Client: The target is a DUF2703 domain-containing protein from Natrialbaceae: MTPETDARAHPNVDVETMSPDAYRTRTLRVDFLFLDRNDCDRCSGTEDSLHRAIDRLAPLFDDLGVEIVVRNVRVETAADARRTRLASSPTIRIDGRDVQPAIDESPCNSCSDLCGGETGVDCRTWLFDGERHSRAPVALLVDALLRAAFSDRWERYGTRERDAETGDPYRLPENLRTFFEATERGQGGENETEPCC

My starting nanobody is: QVQLVETGGGLVQAGGSLRLSCAASGNTSGINAMGWYRQAPGKQRELVAAIKSSNVKIYADSVQGRFTISRDNAKNAVYLQMNSLTPEDTAVYFCNAKRTPSVIGAEDADYWGQGTQVTVSS

This is the structural model for those sequences.
Amino acid sequence: MTPETDARAHPNVDVETMSPDAYRTRTLRVDFLFLDRNDCDRCSGTEDSLHRAIDRLAPLFDDLGVEIVVRNVRVETAADARRTRLASSPTIRIDGRDVQPAIDESPCNSCSDLCGGETGVDCRTWLFDGERHSRAPVALLVDALLRAAFSDRWERYGTRERDAETGDPYRLPENLRTFFEATERGQGGENETEPCC
Amino acid sequence: QVQLVETGGGLVQAGGSLRLSCAASGNTSGINAMGWYRQAPGKQRELVAAIKSSNVKIYADSVQGRFTISRDNAKNAVYLQMNSLTPEDTAVYFCNAKRTPSVIGAEDADYWGQGTQVTVSS
């Protein structure tokens, strides 16, 4: 019979609940939706930003078992726009969620010298760090990719630690008490050797 | 100078499969992405699939779930497995290699293969 007072007993941690499968079988789906136009520098700039963000994160995500798959969605017709529910060009969705659901737009220049003539469609502007941007900043997209991949995992890590005034009193774990008592005996003696741990 | 050689095209019935191969030779250092574009008669060349040196895969929405891109680094080769083919997939397929991070636009710095015909009969 194993004594219940075994000094080596520690709080139970089920190693199986920390399985690598819980961390490794995730595909992050990124959709880049854009109107079919020949001269949209803002769309190209945002697409460049997206790939820069992906390239910065891909090695990390690979280590963590997160695969990134990108889908390019060219919106050619009003029927395409209805099918995809496009609200503004370009749109970036991660697992179907717009990285910035609030829509903000400004006129796109379809011709550099057009004066008094017809303008093209409005293009998406991006709000980041209190400023408007004509192309999505790389940092905005890095932030969105990280949140999409990991945000619900953090909530599984327990509650924030708080001082004792607002919660249960802190109790020094037995293992730590033993360690600190051994350290105090070593410091109070004339022995030069390290106390046991 | 990079040379790209495609193989694996041909005639297949609808619902069938083909596997395209592209081997790169020459100065392949610094290639950021390799992939496949296609061009049907009277249409613009369009991206089909690409794989980045980071292993990130990009697909046109029209082929997502049917086509799979893969890479063999030892052979400097990329492969496109094409399943559930339809006549709308009929085109000349071009291997492409890029040193730039973007894969949507074609640029002068891109390298292209000669193309391989894929024909899907009904």
């Amino acid at each position: 019979m194993t004594p219940e007072t075994d000094a080596r007993a520690h709080p139970n941690v089920d190693v199986e609940t920390m399985s690598p499968d819980a961390y490794r079988t995730r595909t992050l789906r990124v959709d880049f939706l854009f109107l079919d136009r020949n001269d949209c520098d803002r769309c190209s700039g945002t697409e460049d930003s997206l790939h820069r963000a992906i390239d910065r994160l891909a090695p990390l995500f690979d280590d963590l078992g997160v695969e990134i798959v990108v889908r390019n969605v060219r919106v050619e017709t009003a029927a395409d726009a209805r099918r995809t529910r496009l609200a503004s060009s370009p749109t970036i969705r991660i697992d179907g969620r717009d990285v910035q659901p609030a829509i903000d737009e400004s006129p796109c220049n379809s011709c550099s010298d057009l004066c008094g003539g017809e303008t093209g469609v409005d293009c998406r502007t991006w709000l980041f760090d209190g400023e408007r941007h004509s192309r999505a900043p790389v940092a905005l997209l890095v932030d969105a990719l990280l949140r999409a991949a990991f945000s619900d995992r953090w909530e599984r890590y327990g509650t924030r630690e708080r001082d004792a005034e607002t919660g249960d009193p802190y109790r020094l774990p037995e293992n730590l008490r033993t360690f600190f008592e051994a350290t105090e005996r070593g410091q109070g003696g004339e022995n030069e050797t390290e106390p046991c741990c | 100078q990079v040379q790209l050689v495609e193989t694996g095209g041909g005639l297949v019935q609808a619902g069938g499969s083909l596997r395209l191969s592209c081997a790169a030779s020459g100065n392949t250092s610094g290639i950021n992405a390799m992939g496949w574009y296609r061009q049907a008669p009277g249409k613009q060349r369009e991206l089909v699939a690409a794989i980045k040196s980071s292993n990130v895969k990009i697909y046109a929405d029209s082929v997502q779930g049917r086509f799979t891109i893969s890479r063999d680094n030892a052979k400097n080769a990329v492969y496109l497995q094409m399943n559930s083919l339809t006549p709308e997939d009929t085109a000349v397929y071009f291997c492409n290699a890029k040193r730039t991070p973007s894969v949507i636009g074609a640029e002068d710095a891109d390298y292209w293969g000669q193309g391989t015909q894929v024909t899907v009969s009904s």

Where does it sit?

Consultant: Across a strand and a neighboring helix. The binder's CDR2 pairs backbones with target Val70 and Asn72, while CDR3 reaches target Glu47. All structures and binding outcomes here are computed, not measured.

Client: Does the first step, V56I with I58P, help or hurt?

Consultant: It hurts predicted binding badly. Binder Val56 normally touches target Ile54 and Ile68, and binder Ile58 touches target His51 and Val70. The variant has no reliable placement. Proline may distort the pairing strand, though either edit could be responsible.

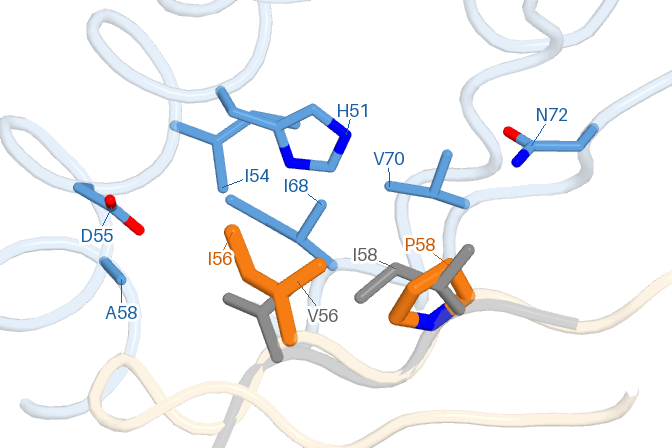
V56I and I58P overlaid on the earlier pose near target Ile54 and Val70, with old side chains gray, new ones orange and target residues blue. Only one of the repeated predictions is pictured each time, with dashes for its possible hydrogen bonds; the description keeps to bonds found in a majority of the models.

Client: What's the binding outcome of G105S?

Consultant: A predicted improvement, so it enters the working design. Neither residue at this CDR3 position holds a steady target contact, so contacts don't explain the gain.

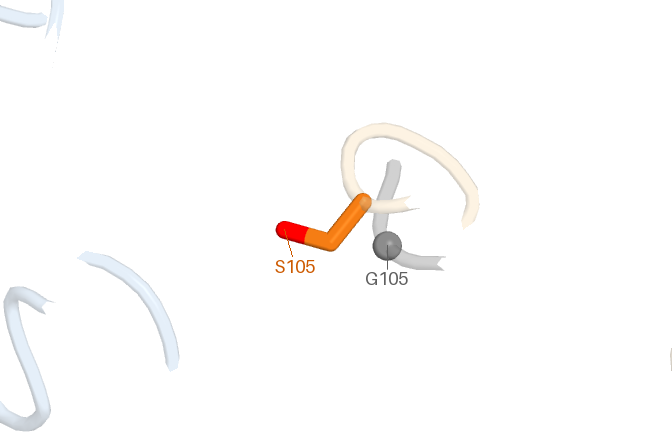
G105S, with no target residue close enough to draw.

Client: If built, would I58F beat the working design?

Consultant: Probably not; it is expected to fall far short. Phenylalanine still meets target His51 and Val70, but binder Lys52 stops resting against that histidine. The ring may be too bulky here.

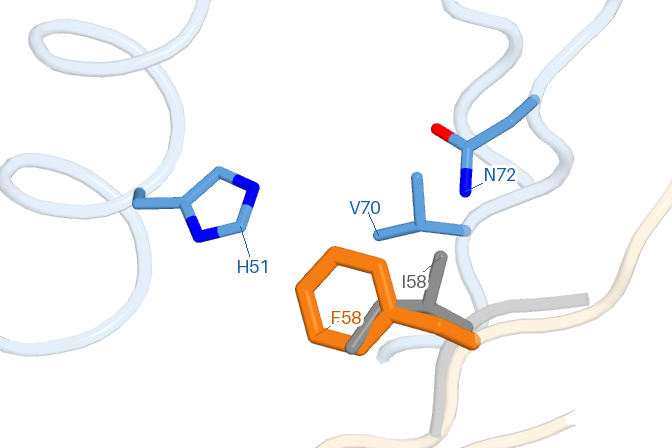
I58F beside target His51, Val70 and Asn72.

Client: How would you describe the impact of V56F?

Consultant: Strongly negative, by prediction. The ring adds target His51 and Val70 to valine's contacts, and binder Ser54 gains target Asp55. However, binder Lys52 loses target His51, and binder Asp61 loses its salt bridge to target Arg83. Accommodating the ring probably strains the wider interface.

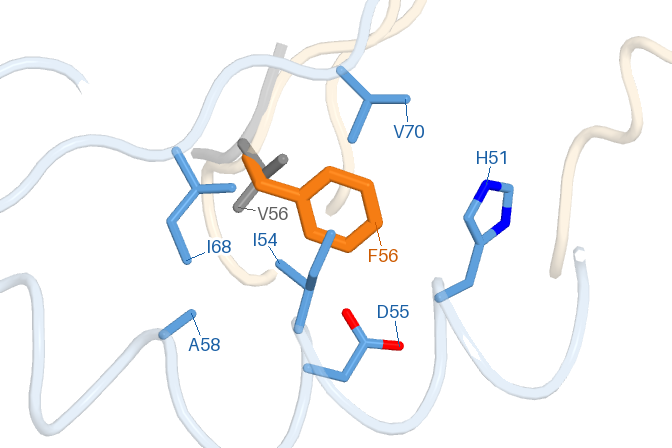
V56F among target His51, Ile54, Ile68 and Val70.

Client: Would you keep or drop P101Q with I104N?

Consultant: Drop it; modelled binding suffers. Binder Pro101 rests on target Arg52, which glutamine only grazes. Binder Ile104 lies against target Phe32, Phe34, Glu47 and Asn72; asparagine hydrogen-bonds to the last two but loses both rings. Lost packing at either position could be the cost.

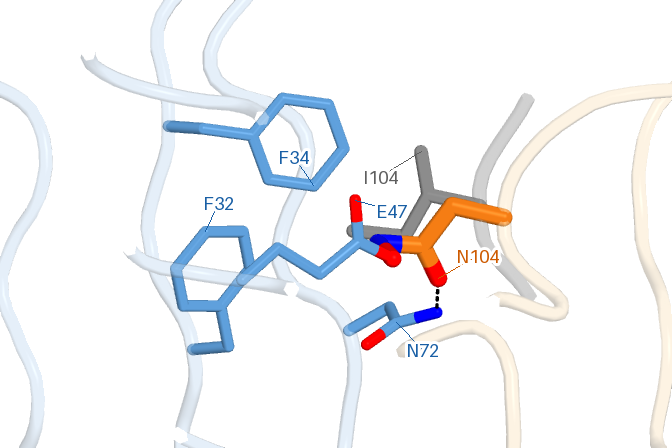
I104N near target Phe32, Phe34, Glu47 and Asn72.

Client: Does S54Y with K57T help or hurt?

Consultant: It helps predicted binding, and both carry forward. Binder Ser54 merely brushes the helix, whereas tyrosine lies against target Ala58, Pro59 and Asp62. Thr57 gives up lysine's salt bridge to target Glu67 but adds a backbone hydrogen bond to target Ile68. The ring's broader coverage plausibly outweighs the lost charge pair.

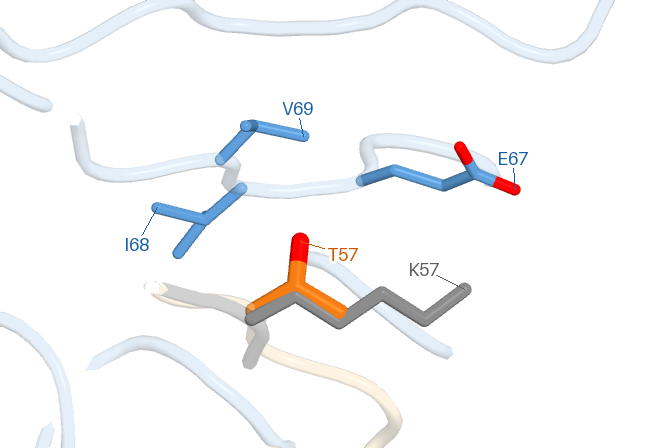
K57T beside target Glu67, Ile68 and Val69.

Client: What's the outcome of T57K with S102H?

Consultant: A computed improvement, and the working design takes both. Binder Lys57 recovers the bridge to target Glu67 and keeps both backbone bonds. Binder His102 only skims target Asp48 and Arg52, where serine sat against the arginine. The bridge is the likelier contributor, but it isn't isolated.

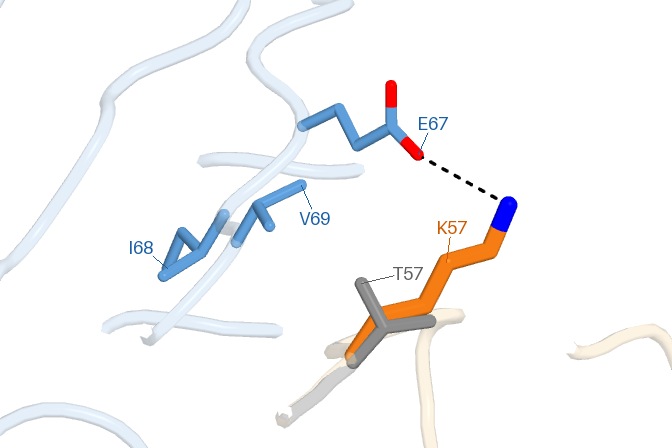
T57K beside target Glu67, Ile68 and Val69.

Client: Would an I104F variant outdo the working design?

Consultant: Probably not; they're predicted to be about even. By this step binder Ile104 has no stable hold on the target, and phenylalanine finds none either. Isoleucine stays.

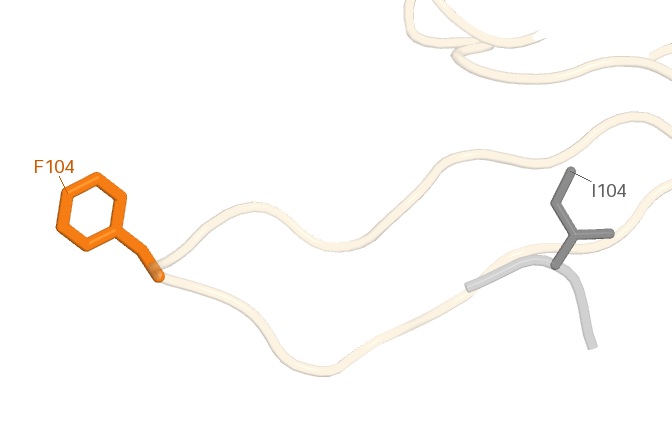
I104F with the old binder overlaid on the new pose and no target residue near enough to draw.

Client: What impact do you expect from V56D with Y59R?

Consultant: Very negative, most likely. Binder Val56 meets target Ile54 and Ile68, and binder Tyr59 covers target Val69. The variant finds no convincing pose, perhaps because both edits put charges against hydrophobic surface, where shedding water is costly.

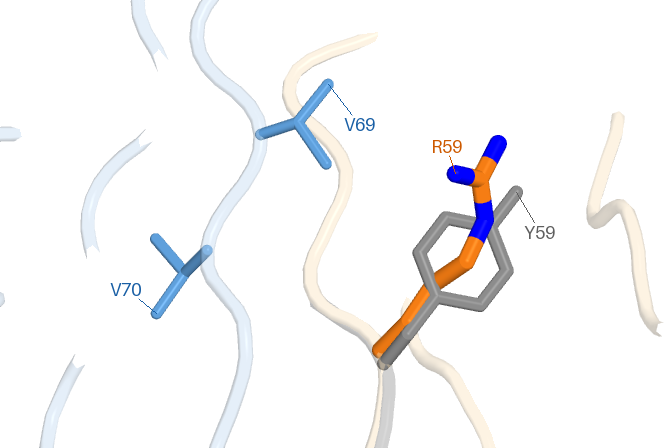
Y59R overlaid on the earlier pose near target Val69 and Val70.

Client: Keep or drop Y54S with A106S?

Consultant: Drop it; predicted binding falls sharply. Serine loses tyrosine's packing on target Ala58, Pro59 and Asp62, and binder Lys57 loses its backbone bond to target Ile68. Binder position 106 has no steady contact either way, which points toward the tyrosine without proving it.

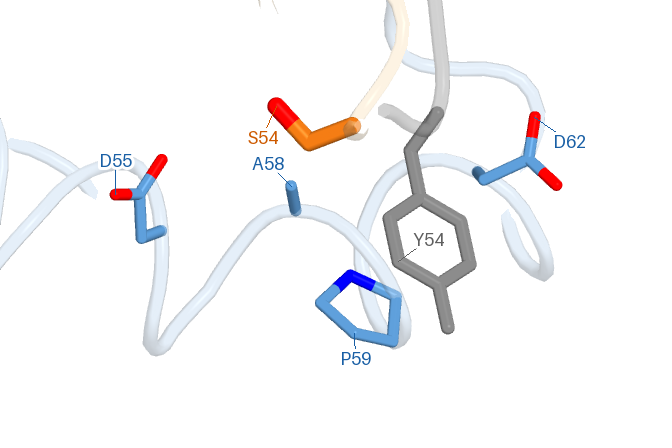
Y54S near target Asp55, Ala58, Pro59 and Asp62.

Client: Does K57V with P101Y help or hurt?

Consultant: Neither, in the prediction, so the working design stands. Valine keeps the backbone bonds and trades the bridge to target Glu67 for contact with target Val69, possibly an even exchange. Binder Tyr101, like proline, hardly reaches target Asp55.

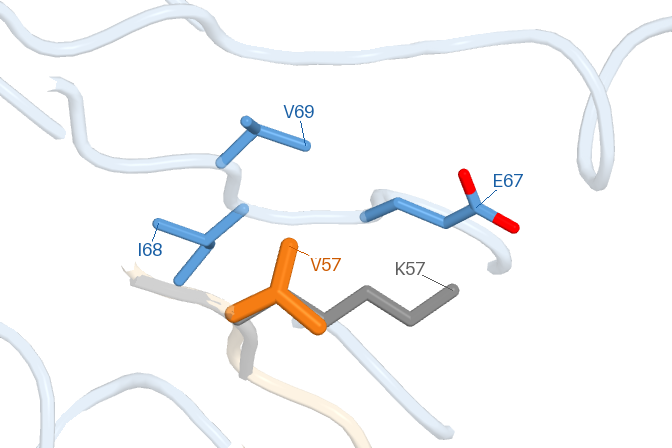
K57V beside target Glu67, Ile68 and Val69.

Client: What comes of N55H with V56Y?

Consultant: A large predicted reduction. Binder Asn55 only grazes target Glu67 and Ile68, while Val56 nestles against the target isoleucines. The variant cannot be placed reliably. As with V56F, a ring at 56 may not fit, though histidine could contribute.

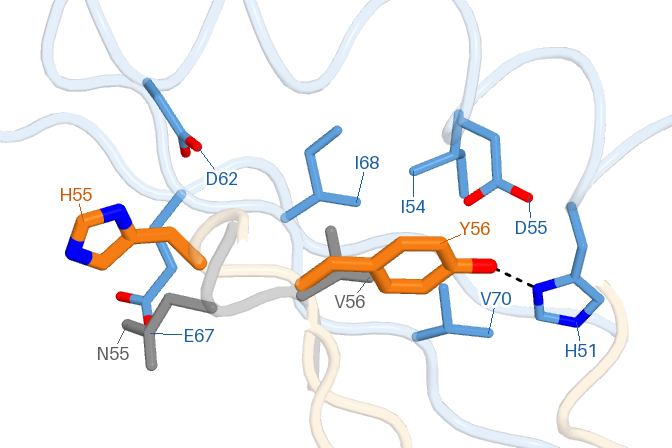
V56Y and N55H near target Ile54, Asp62, Glu67 and Ile68.

Client: Would N55I with Y59K beat the working design?

Consultant: Probably not; it is computed to be far weaker. No dependable pose remains to explain why. Losing binder Tyr59's cover over target Val69 is one possibility; putting hydrophobic isoleucine near target Glu67 is another.

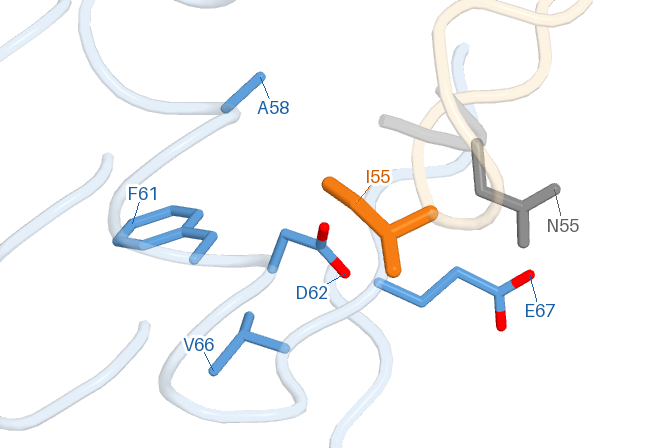
N55I near target Ala58, Phe61, Asp62, Val66 and Glu67.

Client: How would you describe the effect of K57G with Y59W?

Consultant: Strongly negative in the model. The backbone bonds survive, and tryptophan reaches beyond target Val69 to Pro11, Val70 and Arg71. But the pose shifts, glycine loses the bridge to target Glu67, and binder Gln64 leaves target Arg71. A new bridge from binder Glu46 to target Arg74 apparently cannot compensate. Glycine may also loosen the strand.

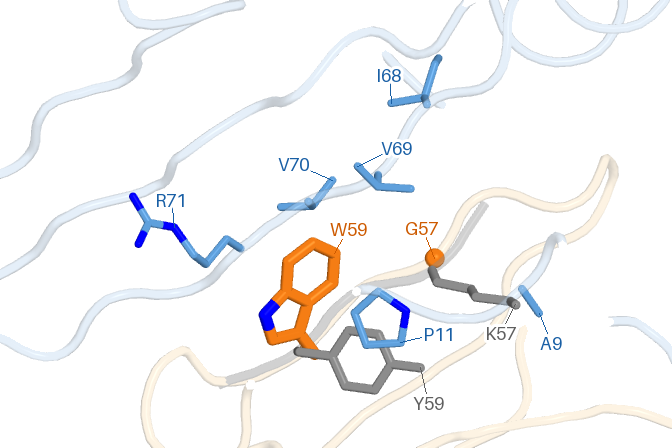
Y59W and K57G near target Pro11, Val69 and Arg71, with the old binder overlaid on the new pose.

Client: Would you keep P101A with V103S?

Consultant: Either way; predicted binding hardly shifts, and the pair is left out. Binder position 101 still just brushes target Asp55, and Ser103 loses valine's faint touch on target Asp48. Neither contact seems to contribute much.

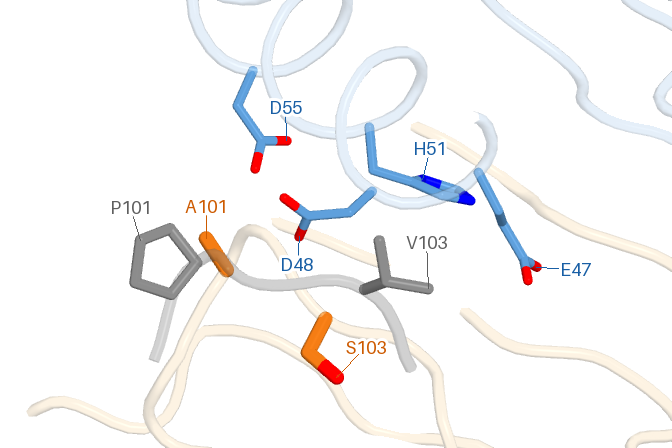
V103S and P101A near target Glu47, Asp48, His51 and Asp55.

Client: Does I58V with I104F help or hurt?

Consultant: It helps modelled binding, and both are adopted. The smaller Val58 keeps target Val70 but releases target His51. Binder Phe104 now lies against that histidine and makes a backbone hydrogen bond to target Glu47, where isoleucine had no steady contact. Binder Lys52 and His102 gain hydrogen bonds to target His51 and Asp48, respectively. Since I104F alone is neutral, valine may make room for the ring, or may help by itself.

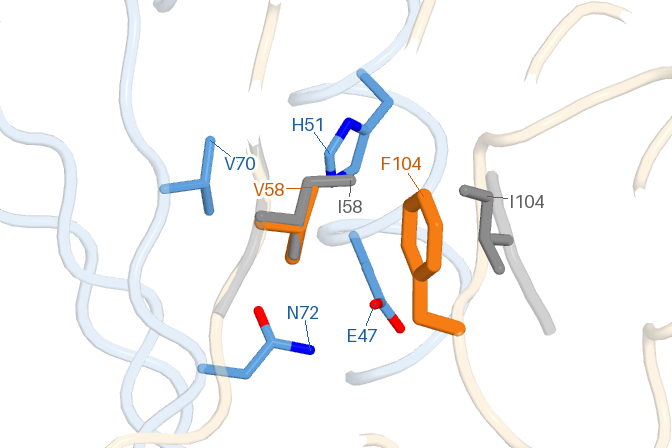
I58V and I104F around target Glu47, His51, Val70 and Asn72.

Client: What's the outcome of Y54W with V58A?

Consultant: A steep predicted reduction. Tryptophan loses tyrosine's seat on the helix, only skimming target Asp62 and Glu67, while binder Asn55 picks up contacts nearby. Alanine still touches target Val70, but the hydrogen bonds just gained by binder Lys52 and His102 disappear. Either size change could spoil the fit.

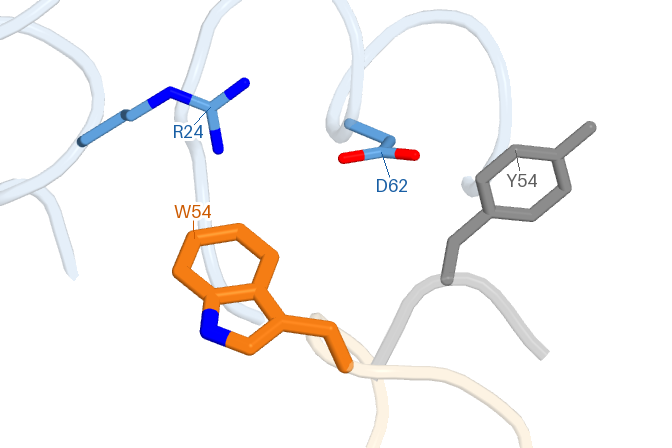
Y54W near target Arg24 and Asp62, with the old binder overlaid on the new pose.

Client: Which design comes out best?

Consultant: The one carrying S54Y, I58V, S102H, I104F and G105S. It has a confidently modelled interface and is predicted to bind far better than the start: QVQLVETGGGLVQAGGSLRLSCAASGNTSGINAMGWYRQAPGKQRELVAAIKSYNVKVYADSVQGRFTISRDNAKNAVYLQMNSLTPEDTAVYFCNAKRTPHVFSAEDADYWGQGTQVTVSS

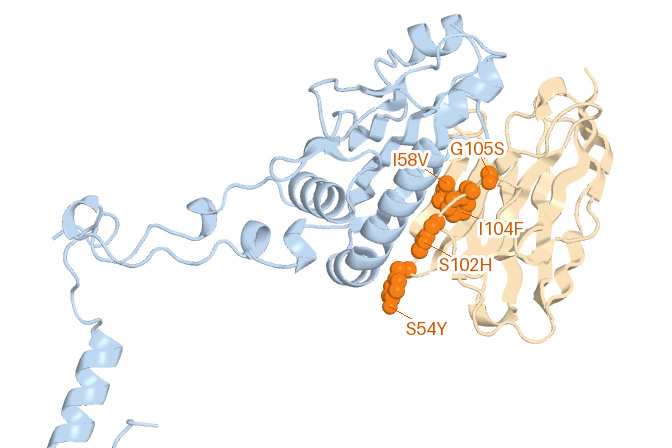
The final complex, with the target pale blue, the binder pale orange and side chains that differ from the start as orange spheres.

Client: So what does this target want from a binder?

Consultant: The predictions favor a CDR2 strand whose positions 57 and 59 pair with the backbone of target Ile68, Val70 and Asn72. They favor compact hydrophobic valines at binder 56 and 58, and tyrosines at 54 and 59, over the target's helix and strand respectively. Position 57 is more tolerant: lysine pairs with target Glu67, but threonine and valine also appear in competitive variants.

Around that core, binder Lys52 bridges to target Asp55, and framework Asp61 to target Arg71 and Arg83. In CDR3, His102 bonds to target Asp48 and Asp55, Phe104 covers target His51 when accompanied by binder Val58, and Ser105 helps for no evident reason.

The predictions disfavor aromatic rings at binder 56 or 58. On the less certain evidence of paired edits, they also argue against proline or glycine in the pairing strand, charges at 56 or 59, and replacing either tyrosine.